The target is an HNH domain-containing protein from a marine sediment metagenome, possibly just one domain of it: MKSERKRLTDRLDEIILKIIRLVHKGKCQRCKKDVEGSNSQTSHIVPKGNGASWRRFDLGNIQHLCHYCHLGWWHKNILEAAAWFRDNWPHLDTYLEKYRGGKPAIIKTFEMKDLLEQYKQKLKDLKGD

The starting design is an 80-residue minibinder: SNERLIEALKRFFPPRTKEEVAEILKKRFGKPLDPEIFEKLYKFLKSDSPEVPDDIEPLVIFLYLQLPPAGESGEDYFFN

The site is mostly helical. In the starting model, the binder's fourth helix lies against target Ile20, Val23, His24, Trp89, Leu92 and Tyr95, while several binder side chains gather around target His91. The loop after that helix runs along the target from Gln118 to Asp125. Every structure and effect described here is a prediction, with no binding measurements behind it.

Trial 1 is Arg4Ser/Leu67Phe. Think of it as a predicted downgrade to binding. In the starting design, binder Arg4 rests against target Gly128, and the backbone of binder Leu67 hydrogen-bonds to target Lys122. The variant cannot be placed on the target with confidence. Serine may be too short, or the phenyl ring may disturb the loop, but the two effects can't be separated.

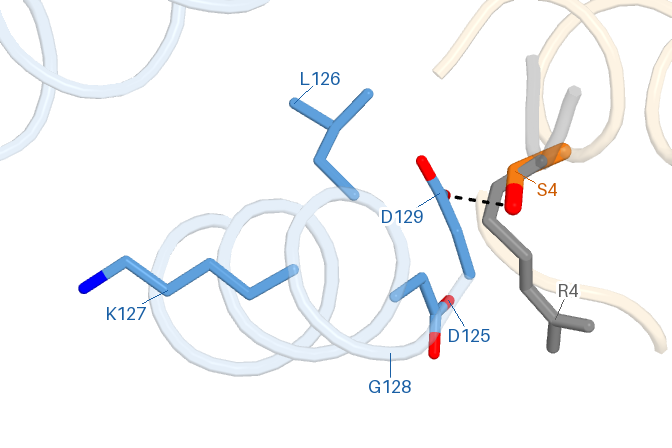
Arg4Ser near target Leu126, Lys127 and Gly128, with the old side chain in gray, the new one in orange and target residues in blue. Dashes in these pictures mark polar contacts in a single prediction; the description keeps to bonds found in a majority of the models.

Trial 2 tests Gln66Ala, and its computed binding is on par with the starting design's. Binder Gln66, in the fourth helix, only grazes target Asp58, Gly60 and Tyr95, and alanine makes no lasting contact. The glutamine seems to contribute little at this stage. The starting sequence remains the working design.

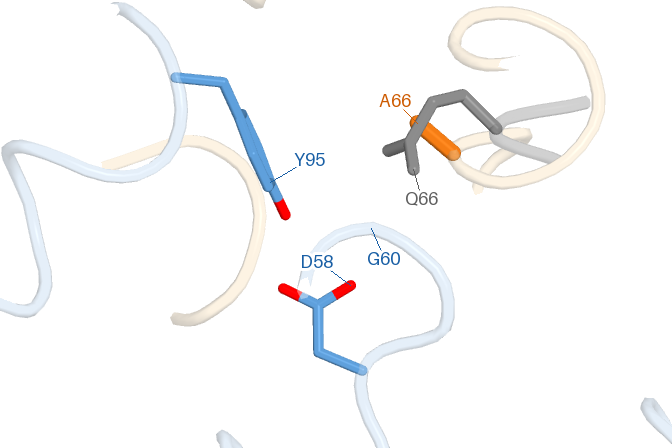
Gln66Ala with target Asp58, Gly60 and Tyr95.

In trial 3, with Ile37Val, predicted engagement of the target wanes. Binder Ile37 reaches from the third helix to target His91, and the valine variant has no dependable docked arrangement. Only a methylene group is lost, which suggests that isoleucine's full reach matters, either against the histidine or within the binder.

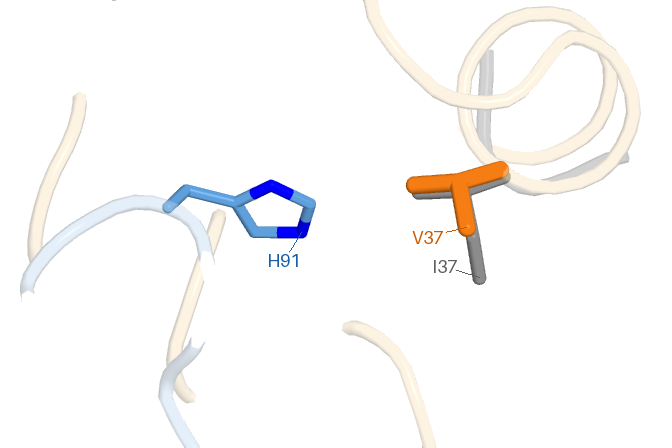
Ile37Val by target His91, with the variant laid onto the earlier design's pose.

Trial 4 is Ala70Ser/Phe78Lys, which you can think of as an expected upgrade. Binder Ala70 hydrogen-bonds to target Asp125 through its backbone. Serine keeps that bond and adds one from its hydroxyl, a natural partner for a carboxylate. Neither residue at binder position 78 holds a steady contact. The serine is the more visible explanation, though it is not tested alone. Both substitutions enter the working design.

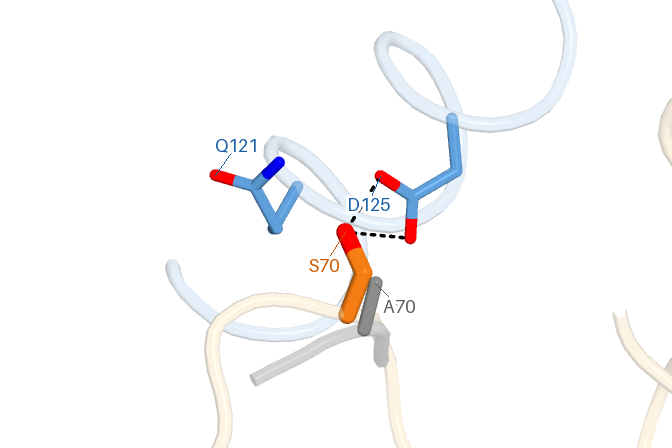
Ala70Ser with target Gln121 and Asp125.

For trial 5 the variant is Phe29Met/Leu67Lys, and its modelled binding is weaker than the working design's. Binder Phe29, in the second helix, touches target His91 and Tyr95, whereas methionine keeps only His91. Binder Lys67 loses the backbone bond to target Lys122 and just brushes Gln118. Binder Ser70 also lets go of target Asp125. The binder's tail gains contacts with target Trp54 and Asp58, but these apparently don't make up for the loosened loop.

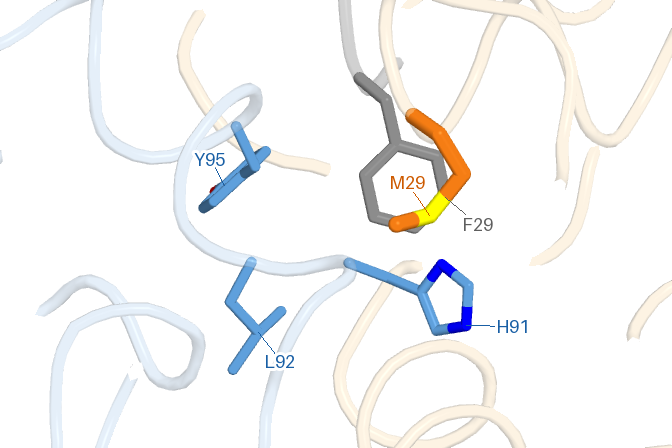
Phe29Met with target His91, Leu92 and Tyr95.

Trial 6 brings Asn2Arg/Ser70Ala, and computed engagement falls sharply. No reliable complex emerges. Binder Asn2 sits against target Lys25, where arginine could meet charge repulsion, and Ala70 lacks the hydroxyl that bonds to target Asp125. The starting design docks with Ala70, so that reversal is unlikely to be the whole story.

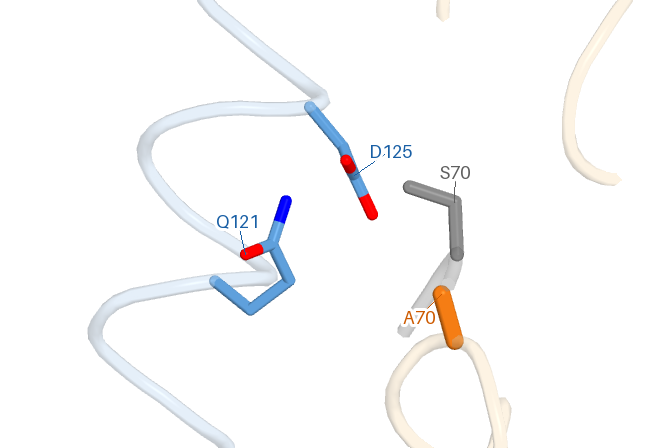
Ser70Ala near target Gln121 and Asp125, with the variant laid onto the earlier design's pose.

Trial 7, Phe29Tyr/Ile37Gln, counts as a predicted downgrade. The ring at binder position 29 moves from target His91 and Tyr95 to Thr94, and binder Gln37 drops the isoleucine's contact with His91. Binder Phe62 picks up His91, and binder Gln66 bonds to target Tyr95. Even so, the result suggests that the histidine is better served by the original nonpolar pair.

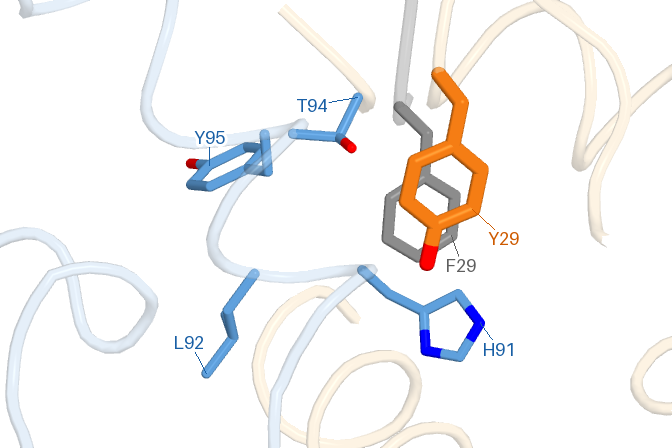
Phe29Tyr with target His91, Thr94 and Tyr95.

Trial 8 looks at Gln66Lys, whose expected binding is far weaker than the working design's. The glutamine only skims target Asp58, Gly60 and Tyr95, yet with lysine the model finds no convincing placement. Since alanine was tolerated earlier, the trouble is probably the added length or positive charge, despite the aspartate nearby. A lightly engaged position can still be restrictive.

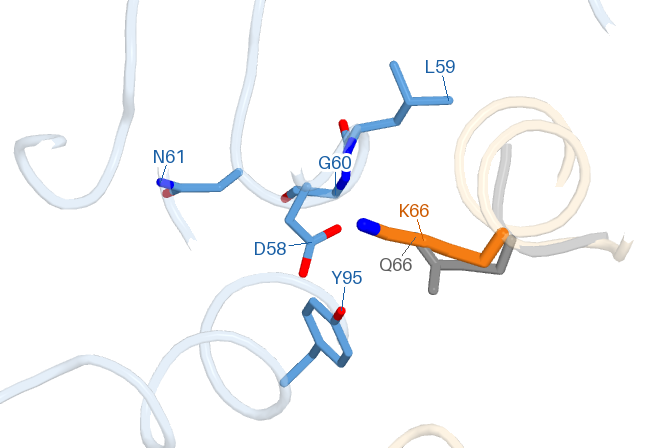
Gln66Lys near target Asp58, Gly60 and Tyr95, with the variant laid onto the earlier design's pose.

With Phe62His in trial 9, modelled engagement intensifies. Binder Phe62, in the fourth helix, lies against target Gly60, Leu92 and Tyr95, and histidine retains only Leu92. The gains come elsewhere: binder Gln66 hydrogen-bonds to target Asp58, binder Tyr77 meets target Gln118, and binder Phe79 meets target Trp54. The smaller, more polar ring may let its neighbors and the tail settle onto the target. His62 is carried forward.

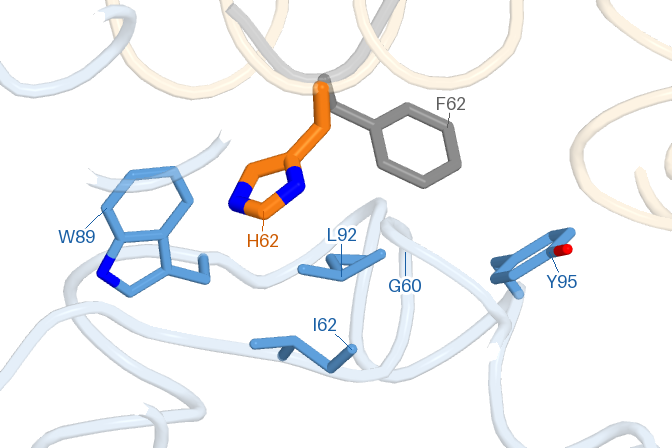
Phe62His with target Gly60, Trp89, Leu92 and Tyr95.

Trial 10 is Pro58Val/Gln66Asn. Think of this pair as a downgrade to computed binding. Valine at binder position 58 touches target Trp89 just as proline does. Binder Gln66, however, now bonds to both target Asp58 and Tyr95, and asparagine only grazes Tyr95. Binder Phe29, Lys31 and Tyr77 lose contacts too. The shorter amide probably can't reach its partners, although replacing proline may also alter the helix.

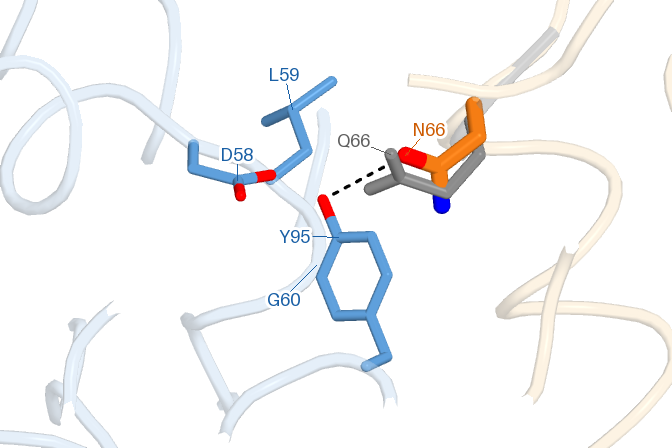
Gln66Asn with target Asp58, Gly60 and Tyr95.

The variant in trial 11 is Ile61Gln/Lys78Met, and its predicted binding is stronger than the working design's. Like isoleucine, binder Gln61 lies against target Val23 and His24, but its amide adds hydrogen bonds to the Val23 backbone and to His24. In the tail, binder Lys78 touches only target Trp54. Methionine spreads across Trp54, Glu111, Asp114 and Leu115, and its backbone bonds to target Gln118. A flexible nonpolar chain plausibly suits the tryptophan and leucine.

Binder Glu57 also gains a salt bridge to target Lys25, and binder Tyr64 and Asp76 add hydrogen bonds, while binder Gln66 loses its bond to target Asp58. Either substitution could account for the improvement, and both are kept.

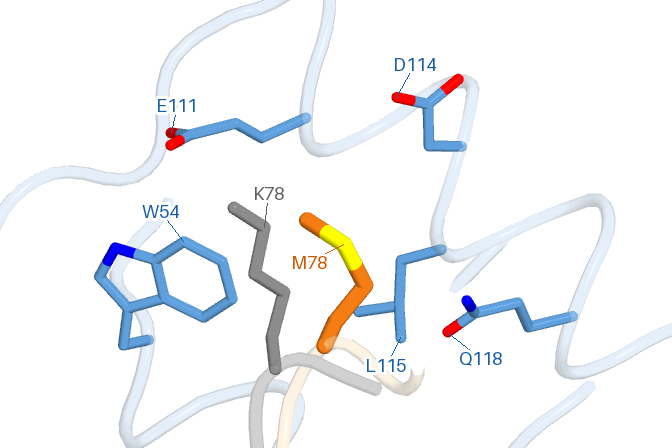
Lys78Met with target Trp54, Glu111, Asp114, Leu115 and Gln118.

Trial 12 introduces His62Lys/Phe79Leu, and expected engagement drops steeply. In the working design, binder His62 sits against target Trp89 and Leu92, and binder Phe79 nestles among target Trp54, Phe57, Asp58 and Leu115. The variant has no trustworthy pose. Two rings go at once from largely hydrophobic surroundings, and either loss could be responsible.

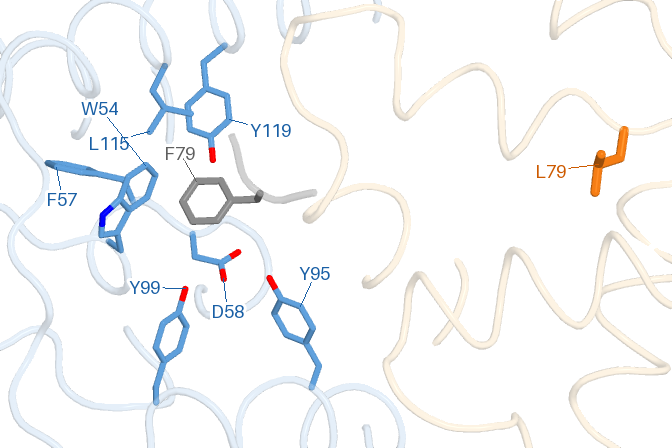
Phe79Leu near target Trp54, Phe57, Asp58 and Leu115, with the variant laid onto the earlier design's pose.

Trial 13, Tyr77Thr, is best read as a modelled downgrade. Binder Tyr77 lies along target Gln118 and Tyr119, while threonine holds neither. Binder Arg28 gains target Tyr95, but hydrogen bonds from binder Gln61 to target His24 and from binder Tyr64 to the target Lys122 backbone disappear. The large ring likely helps seat more than the tail alone.

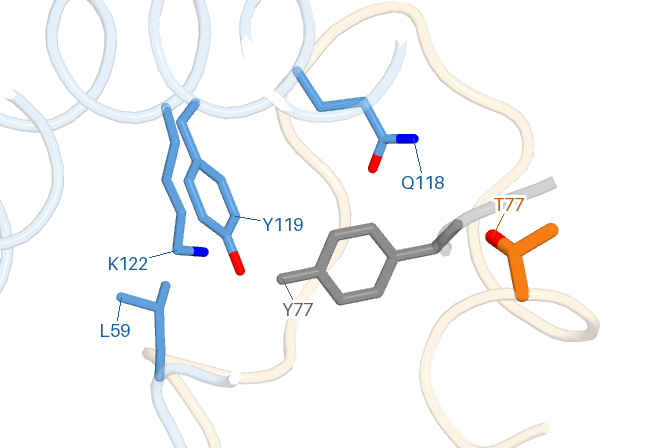
Tyr77Thr with target Gln118, Tyr119 and Lys122.

Trial 14 assesses Gln66Asp, and its computed binding is weaker than the working design's. Aspartate turns the glutamine's packing against target Tyr95 into a hydrogen bond, and the binder's first residue gains a backbone bond to target Leu126. Meanwhile binder Tyr64, Tyr77 and Met78 lose interactions with target Lys122, Tyr119 and Gln118, respectively. With lysine also faring badly, this position may dislike charge of either sign.

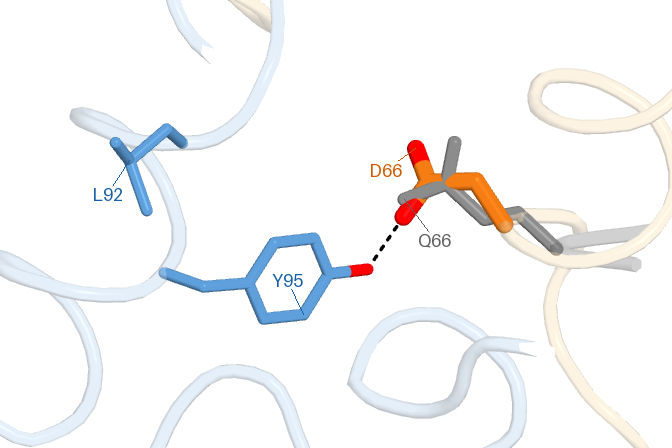
Gln66Asp with target Leu92 and Tyr95.

In trial 15, with Lys31Arg, predicted engagement strengthens. Binder Lys31, in the loop after the second helix, touches target His91 and Thr94. Arginine keeps only Thr94, and binder Gln66 loses its contact with target Tyr95. These contacts don't explain the gain. Arg31 joins the working design.

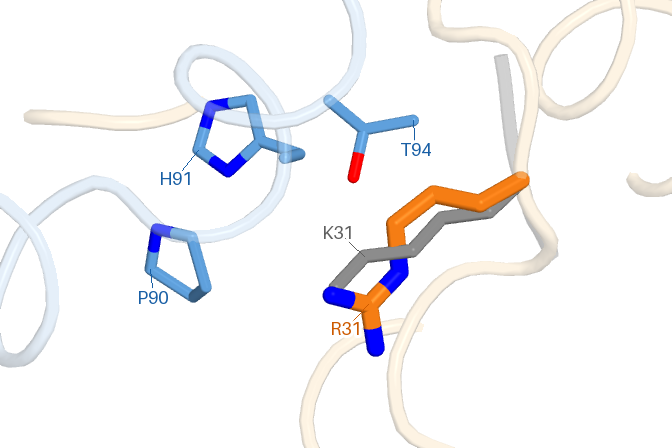
Lys31Arg with target Pro90, His91 and Thr94.

Trial 16 is Asp76Glu, which amounts to an expected downgrade. Both residues bond to target Gln118 through the backbone, so the immediate contact is unchanged. Farther off, the binder's first helix gains contacts with target Val23 and Lys25, while binder Phe29 loses a backbone bond to target Tyr95 and binder Leu59 leaves target His91. Aspartate may shape the loop better, but nothing local accounts for the result.

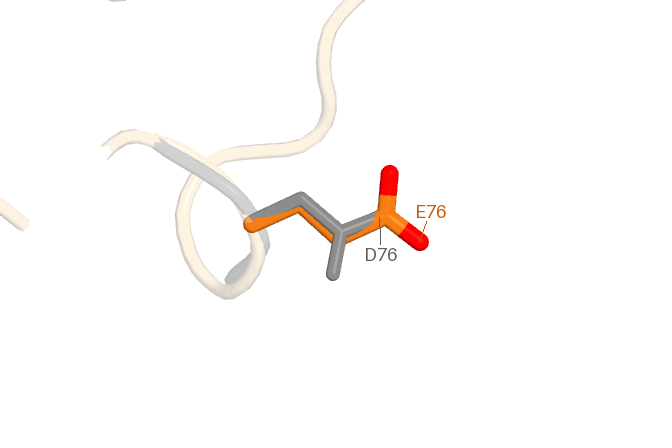
Asp76Glu, with no target residue close enough to be drawn.

Trial 17 concerns Leu59Tyr in the binder's fourth helix, and modelled binding is weaker than the working design's. Leucine touches target His91, whereas tyrosine lies against Pro90. Binder Phe29 shifts from target His91 and Tyr95 to Pro90 and Thr94, and binder Arg31 loses Thr94. The bulkier ring seems to push this whole cluster out of register.

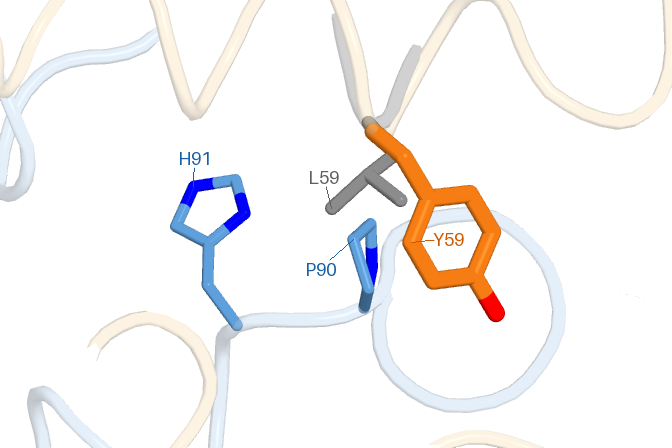
Leu59Tyr with target Pro90 and His91.

Trial 18 applies His62Phe/Phe79Gly, and computed engagement weakens greatly. Binder Phe62 returns to target Gly60, Leu92 and Tyr95, giving up the histidine's contact with Trp89. Glycine leaves the patch of target Trp54, Phe57, Asp58 and Leu115 without its ring, and binder Gln61 loses its bonds to target Val23 and His24. Trial 9 already favored histidine at 62, and the vacated patch probably adds to the cost.

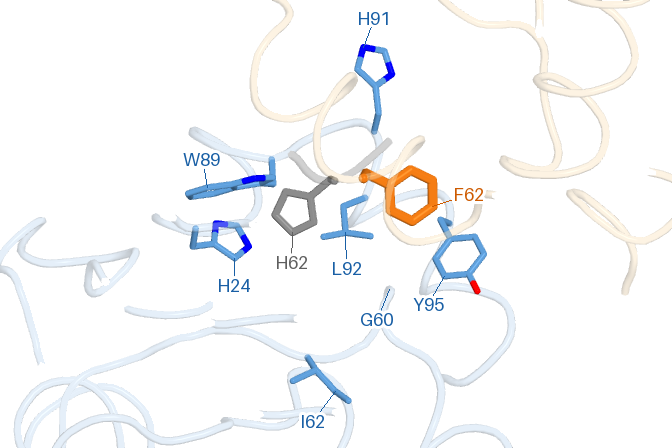
His62Phe with target Gly60, Trp89, Leu92 and Tyr95.

The best design overall is the one from trial 15, which differs from the start by Lys31Arg/Ile61Gln/Phe62His/Ala70Ser/Phe78Met. It has a confidently modelled interface and is predicted to bind far better than the starting design: SNERLIEALKRFFPPRTKEEVAEILKKRFGRPLDPEIFEKLYKFLKSDSPEVPDDIEPLVQHLYLQLPPSGESGEDYMFN

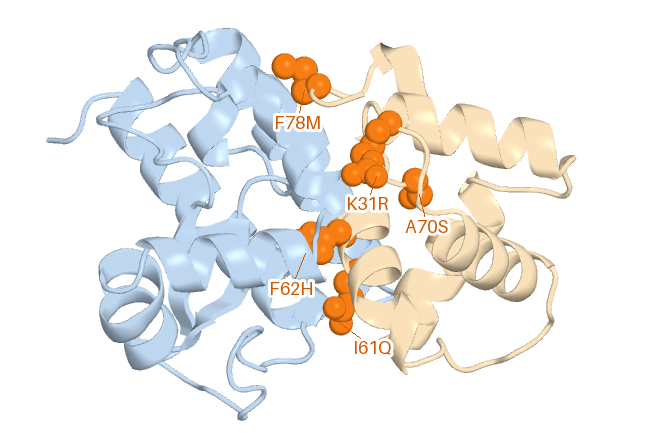
The whole final complex, with the target in pale blue, the binder in pale orange and the side chains that differ from the start as orange spheres.

So what does this target want? Along the binder's fourth helix, the predictions favor nonpolar packing edged with polar groups. Binder Tyr64 and Leu65 cover target Val23 and its neighbors, binder Gln61 packs and hydrogen-bonds at target Val23 and His24, and binder Glu57 pairs with target Lys25. Histidine does better than phenylalanine at binder position 62, beside target Trp89 and Leu92. Around target His91, the models favor keeping binder Phe29, Ile37 and Leu59 as they are, with arginine at 31.

In the binder's loop and tail, they favor a small hydrogen-bond donor at 70 for target Asp125, aspartate at 76, and a large ring at 77 against target Gln118 and Tyr119. Binder Met78 and Phe79 supply nonpolar bulk for target Trp54, Phe57 and Leu115. The preferences at 61, 70, 78 and 79 are less certain because they come only from paired substitutions.

The predictions argue against charge at binder position 66, extra bulk at 59, and smaller side chains at 37, 77 and probably 79. They also warn against judging a substitution by one new hydrogen bond, since a local gain can come with losses across the rest of the interface.